Engineer: The target is a Lachnospiraceae protein containing a CarD-like/TRCF RNAP-interacting domain. Its site combines helical surfaces with neighbouring loops.

Target sequence: MKTYHIGEKVVHCPEGVCEVEDICQIEMNKIKKYYYRLKPIQSNVKVVYIPIDKIEMHVRPLKTKQELEKIFCIEPEEQLICYRNPQKRMDIQNQAVREDDAVMLIQLIKMYRRKRQKNHISLGDARWLKEAECYLFSEMSEVLECDYNFLLQCAQYNQKIECA

Starting nanobody: DVQLVESGGGLVQPGGSLRLSCAASESNLSDYIMAWYRQGPGEQRELVAVIFSSGITIYADSVKGRFTISRDNAKNMVYLLMSNLRPEDTAVYYCNRGDLGPWGQGTQVTVSS

A model of the two together, with the target as the first chain:
Amino acid sequence: MKTYHIGEKVVHCPEGVCEVEDICQIEMNKIKKYYYRLKPIQSNVKVVYIPIDKIEMHVRPLKTKQELEKIFCIEPEEQLICYRNPQKRMDIQNQAVREDDAVMLIQLIKMYRRKRQKNHISLGDARWLKEAECYLFSEMSEVLECDYNFLLQCAQYNQKIECA
Amino acid sequence: DVQLVESGGGLVQPGGSLRLSCAASESNLSDYIMAWYRQGPGEQRELVAVIFSSGITIYADSVKGRFTISRDNAKNMVYLLMSNLRPEDTAVYYCNRGDLGPWGQGTQVTVSS
């Protein structure tokens, strides 16, 4: 059974890196339960409350530096398709977040960031992109000890070597 | 705090090459993501190249294929080899730890015929 201490950093899906701010008792419907109070570091979301008995369903430890460097350098596969159908795009986007699929997340983030540089993307895709960046890159910024916006800049550059 | 010192800049003709160096006075650079940036006249500072602690590199599109970032952990140095230089590469070049400051004085590169 995993427990977290005040001041510890954790990853909340989907809010990204949070700090455990407090462990507090809250009364709801005449029942008192203990909650973790989490504060997202990168998001403007003020606090997240999670019952202590549900913490492992919503939170995980930070990944290692080595894991995150490998993830960040993944380029979108040639087979990765930006479907014209908005519902198909949303289904793929939501599945990547729901499954905490870092390999799919980084590929989609890079694809949409690079697409937005050349063309307009839909408001829905832009909103998802901002949330996905916050989730994945807040963790990378924390673990790799670099600036969040630095990672955004790095992600927009295509690293596949192309002749000329 | 880490102080970074850039060197190796100068005046060069179009098509020429230069190697920039980045040294740290008090820190082991091998554990950090290191990056080169540049700032041209009247422009904002822009990212040029990145080297991760694992050795993986990232380049801005404008320099890909022409610039090479590398590090020498034994000498505690980070380098930027610039080839096939163009007038638009004229800038003050800075190294930094993933945009976390502080910034050094930089080294001037001028590409002019």

Analyst: Structures and outcomes here are all computed rather than measured, with each effect drawn from comparing predicted interfaces. Numbering runs sequentially along each chain, not by an antibody scheme.

Engineer: The binder's G98, in CDR3, makes a backbone-to-backbone hydrogen bond with target D147. Judge G98R: does binding drop?

Analyst: Yes, predicted binding drops sharply. Arginine bonds to the backbone of target E145 and lies against E145 and C146, but the D147 bond disappears and the nanobody shifts. There is probably little room for a large side chain.

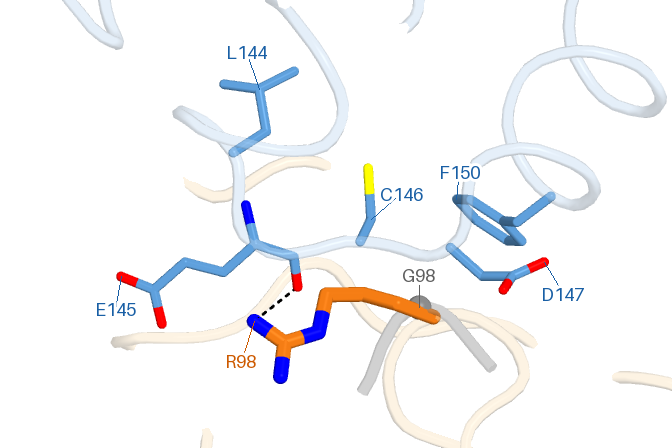
G98R beside target E145, C146 and D147, with the old residue gray, the new one orange and the target blue. Dashes in these pictures mark polar contacts in a single prediction; a bond that most other predictions lack is treated as absent in the text.

Engineer: The binder's I33, in CDR1, touches target L144 and F150. What would you expect I33Y to do to binding?

Analyst: Probably weaken it greatly. No reliable bound arrangement emerges, so contacts cannot explain it, though the ring may be too bulky.

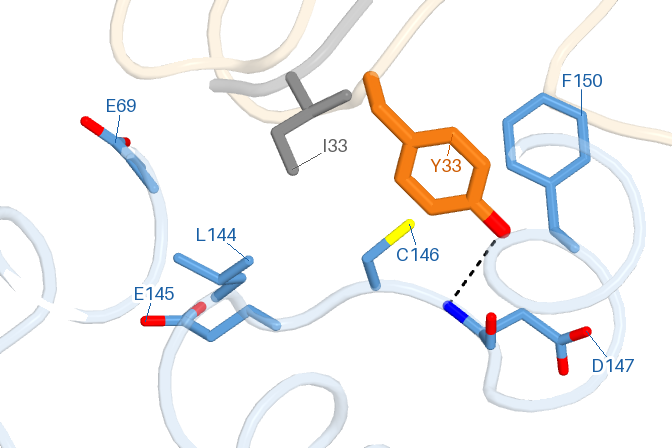
I33Y near target L144, C146 and F150.

Engineer: In CDR2, F52 rests against target E69 and F72. After F52Y, does the binder attach better?

Analyst: No, it is predicted to attach far less well, and its placement is uncertain. The added hydroxyl may be hard to bury here.

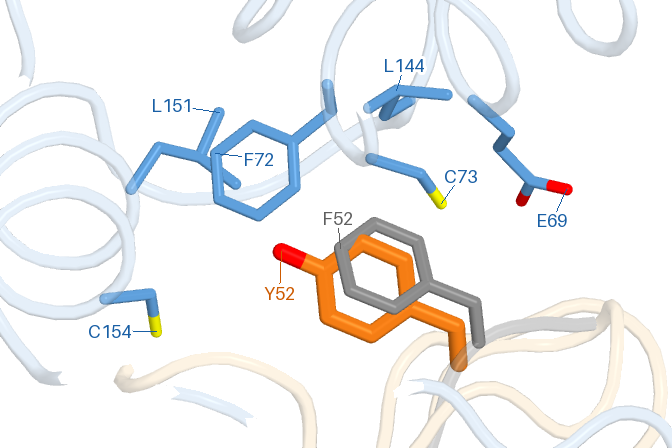
F52Y near target E69, F72 and L144.

Engineer: Back to the binder's I33, against target L144 and F150. Does binding drop with I33V?

Analyst: No, predicted binding climbs, and this candidate becomes the parent sequence for further swaps. Valine keeps target F150 and trades L144 for C146, while the binder's V50 gains target C154. A slightly smaller hydrophobic side chain may let the surfaces settle together.

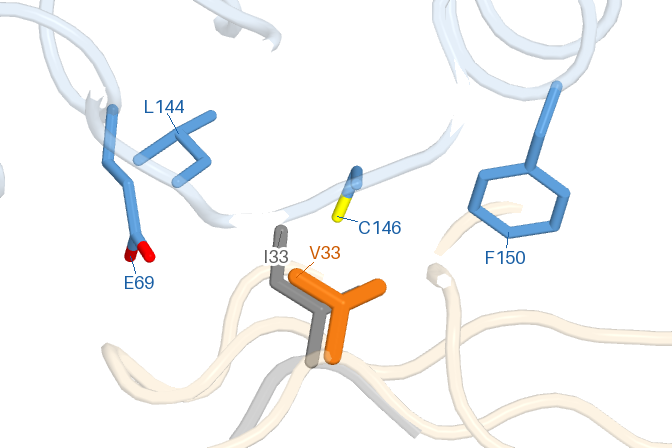
I33V beside target L144, C146 and F150.

Engineer: A35 in CDR1 also touches target F150. What should A35M do to binding?

Analyst: Probably weaken it. Methionine still meets F150, but the binder's L47 and A60 lose target Q153 and Y157, respectively. The extra length may push the framework away.

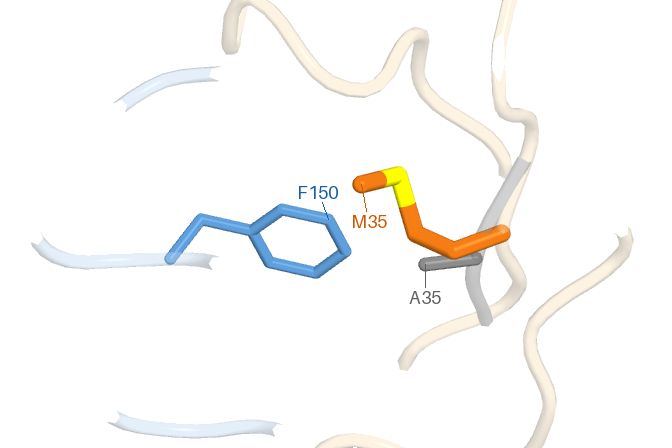
A35M beside target F150.

Engineer: F52N replaces the binder's ring against target E69 and F72. Does this candidate attach better?

Analyst: No, far less well in the prediction, with no dependable pose. Small, polar asparagine probably cannot replace the ring's hydrophobic packing.

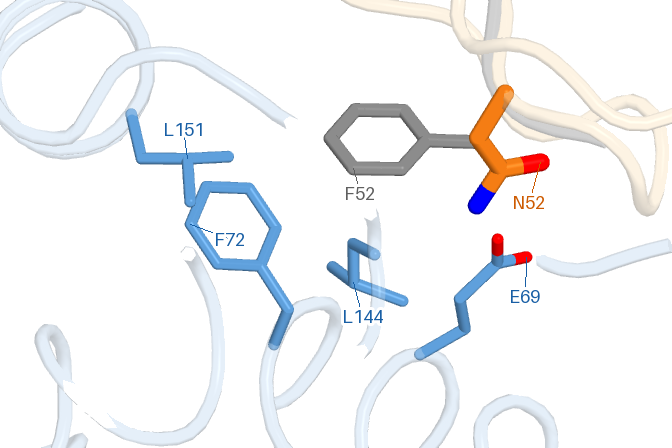
F52N laid onto the parent's pose, near target E69, F72 and L144.

Engineer: Y59 in CDR2 only grazes target Y157. Judge Y59L: does binding drop?

Analyst: No, predicted binding holds steady, and the parent sequence stays. Leucine grazes Y157 too, suggesting that the binder's ring contributes little.

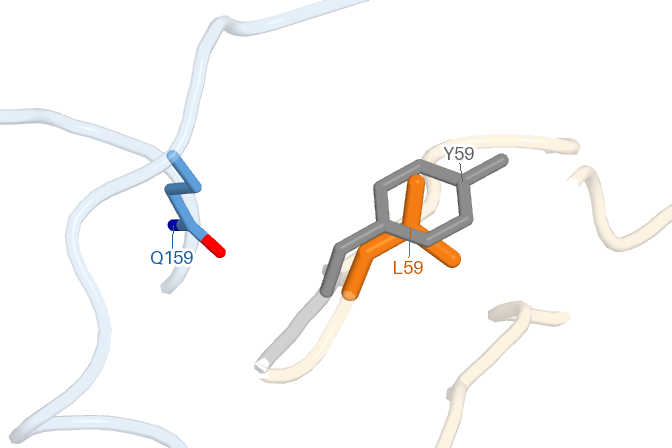
Y59L near target Q159.

Engineer: With I33V in place, what would you expect from F52Y, at the binder's contact with target E69 and F72?

Analyst: Probably much weaker binding. Again the nanobody cannot be placed with confidence, so valine apparently does nothing to accommodate the hydroxyl.

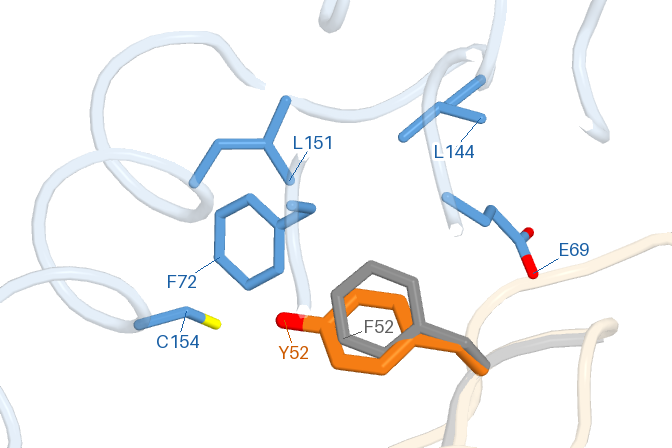
F52Y laid onto the parent's pose, near target E69, F72 and L144.

Engineer: I58 in CDR2 lies against target F72, Y157 and Q159. Does the binder attach better after I58H?

Analyst: No, it is expected to attach far less well. Histidine keeps target F72 and Q159 but loses Y157. A flat, polar ring probably suits this partly aromatic patch less than branched isoleucine does.

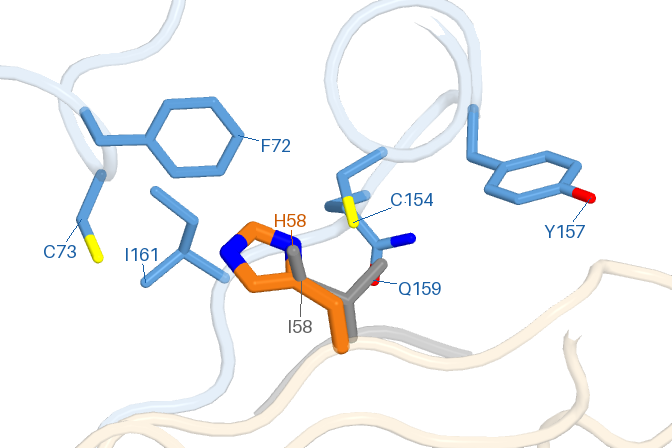
I58H among target F72, Y157 and Q159.

Engineer: L100 in CDR3 contacts target D147 and F150. Does binding drop with L100R?

Analyst: No, modelled binding holds steady, and the swap is not kept. Arginine lies against target E145 and C146 instead, perhaps exchanging one set of contacts for a comparable one.

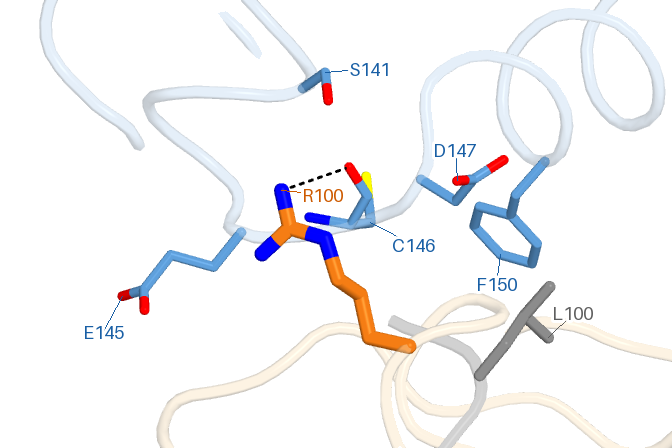
L100R near target E145, C146, D147 and F150.

Engineer: What would Y59I do, given the binder tyrosine's faint contact with target Y157?

Analyst: Probably nothing to binding. Isoleucine just brushes target N158, which fits a side chain at the margin of the interface.

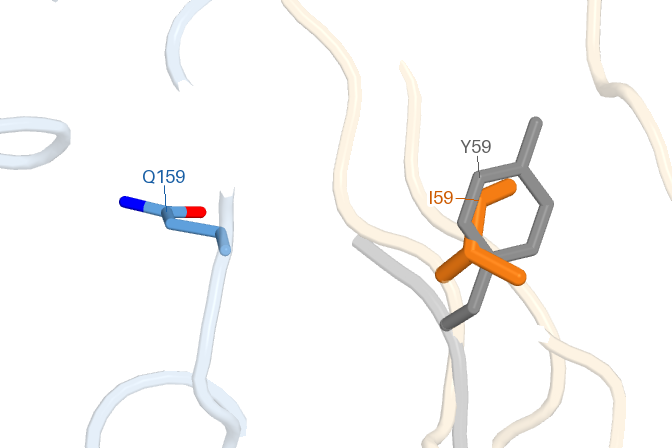
Y59I near target Q159.

Engineer: Y59N puts a small polar residue at that same binder position, where tyrosine skims target Y157. Does it attach better?

Analyst: No, it is predicted to attach about as before, so tyrosine stays. The new residue hydrogen-bonds to target Q159 through its backbone, which needs no particular side chain.

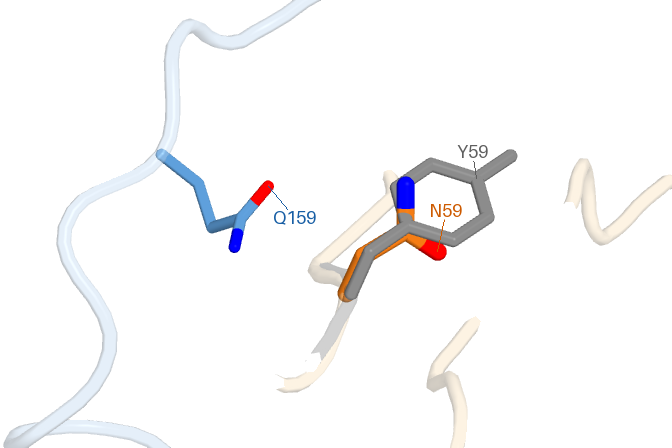
Y59N near target Q159.

Engineer: Judge I58S, which shortens the binder side chain touching target F72, Y157 and Q159. Does binding drop?

Analyst: Yes, predicted binding drops. Serine hydrogen-bonds to target Q159 and rests against it, but loses both aromatic partners. Together with histidine, this suggests that the position needs nonpolar packing.

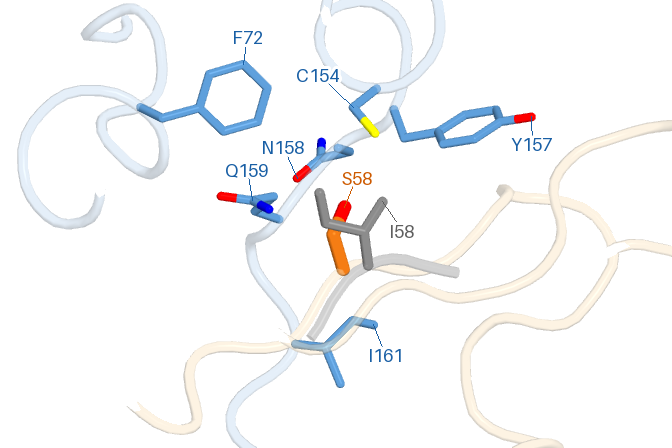
I58S among target F72, Y157 and Q159.

Engineer: The binder's G98 still pairs its backbone with that of target D147. What would you expect from G98K?

Analyst: Probably much weaker binding. There is no trustworthy pose to inspect, but lysine, like arginine, may obstruct the close approach of the backbones.

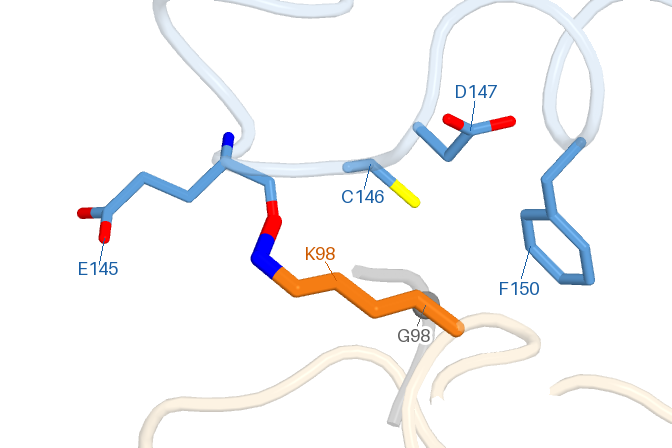
G98K near target E145, C146 and D147.

Engineer: Next along CDR3, D99 has only glancing contact with target E145, C146 and D147. Does the binder attach better after D99G?

Analyst: Yes, it is predicted to attach better, and D99G joins I33V in the parent sequence. Glycine merely brushes target D147 and F150, so new contacts do not explain the gain. Removing a negative charge near the target's acidic E145 and D147 may ease repulsion, or the loop may benefit from flexibility.

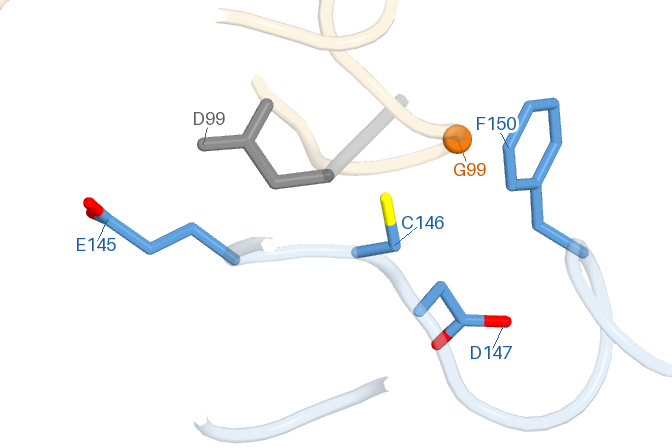
D99G near target E145, D147 and F150.

Engineer: On this parent sequence, G98H replaces the binder glycine bonded to target D147. Does binding drop?

Analyst: Yes, computed binding drops steeply. Histidine bonds to the backbones of target E145 and D147 and touches E145, C146 and F150. However, the backbone-to-backbone pairing goes, and the binder's S53 loses its backbone bond to target E69. The added contacts apparently cannot replace glycine's close fit.

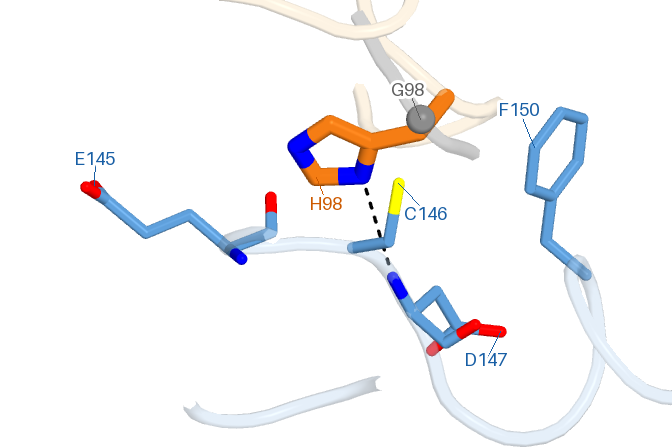
G98H beside target E145, C146, D147 and F150.

Engineer: G101 in CDR3 has no consistent contact with the target. What should G101R do to binding?

Analyst: Probably nothing, and it is not carried forward. Arginine finds no steady partner either, likely because it sits outside the interface.

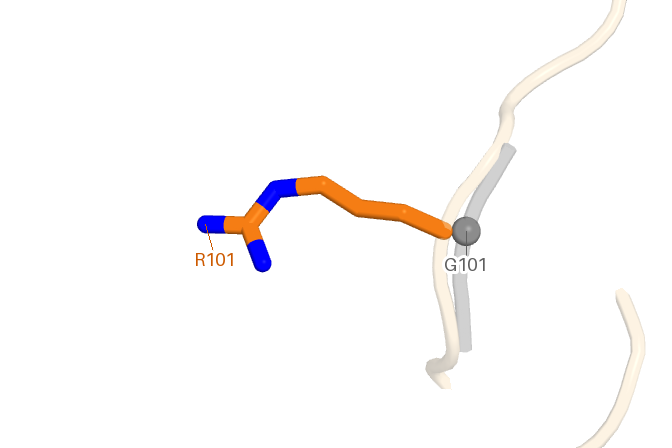
G101R, with no target residue close enough to be drawn.

Engineer: Which candidate is best overall?

Analyst: The one carrying I33V and D99G, which has a confidently modelled interface and is predicted to bind far better than the starting nanobody.

Final sequence: DVQLVESGGGLVQPGGSLRLSCAASESNLSDYVMAWYRQGPGEQRELVAVIFSSGITIYADSVKGRFTISRDNAKNMVYLLMSNLRPEDTAVYYCNRGGLGPWGQGTQVTVSS

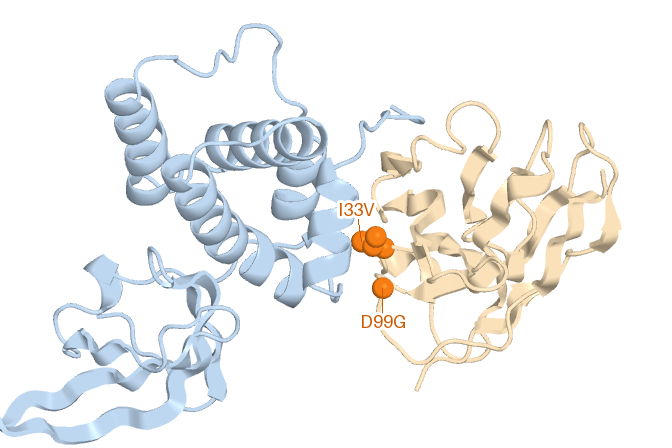
The final complex, with the target pale blue, the binder pale orange, and I33V and D99G as orange spheres.

Engineer: What does this target want from a binder?

Analyst: The predictions favor a hydrophobic surround for target F150, supplied by the binder's V33, A35, Y37, L47 and V50, with compact side chains at 33 and 35. Against target F72, they favor phenylalanine at binder position 52 and isoleucine at 58.

Hydrogen bonds complete the modelled interface: the binder's S53 and S54 meet target E69, while the backbones of its D31, T57 and G98 meet target K65, K160 and D147, respectively. Beside the target's acidic loop, glycine is favored at binder positions 98 and 99. Binder positions 59, 100 and 101 tolerate the swaps tried, without gain.

In the binder, the predictions argue against bulk at 33, 35 or 98, polar groups at 52 or 58, even a single added hydroxyl on F52, and aspartate at 99.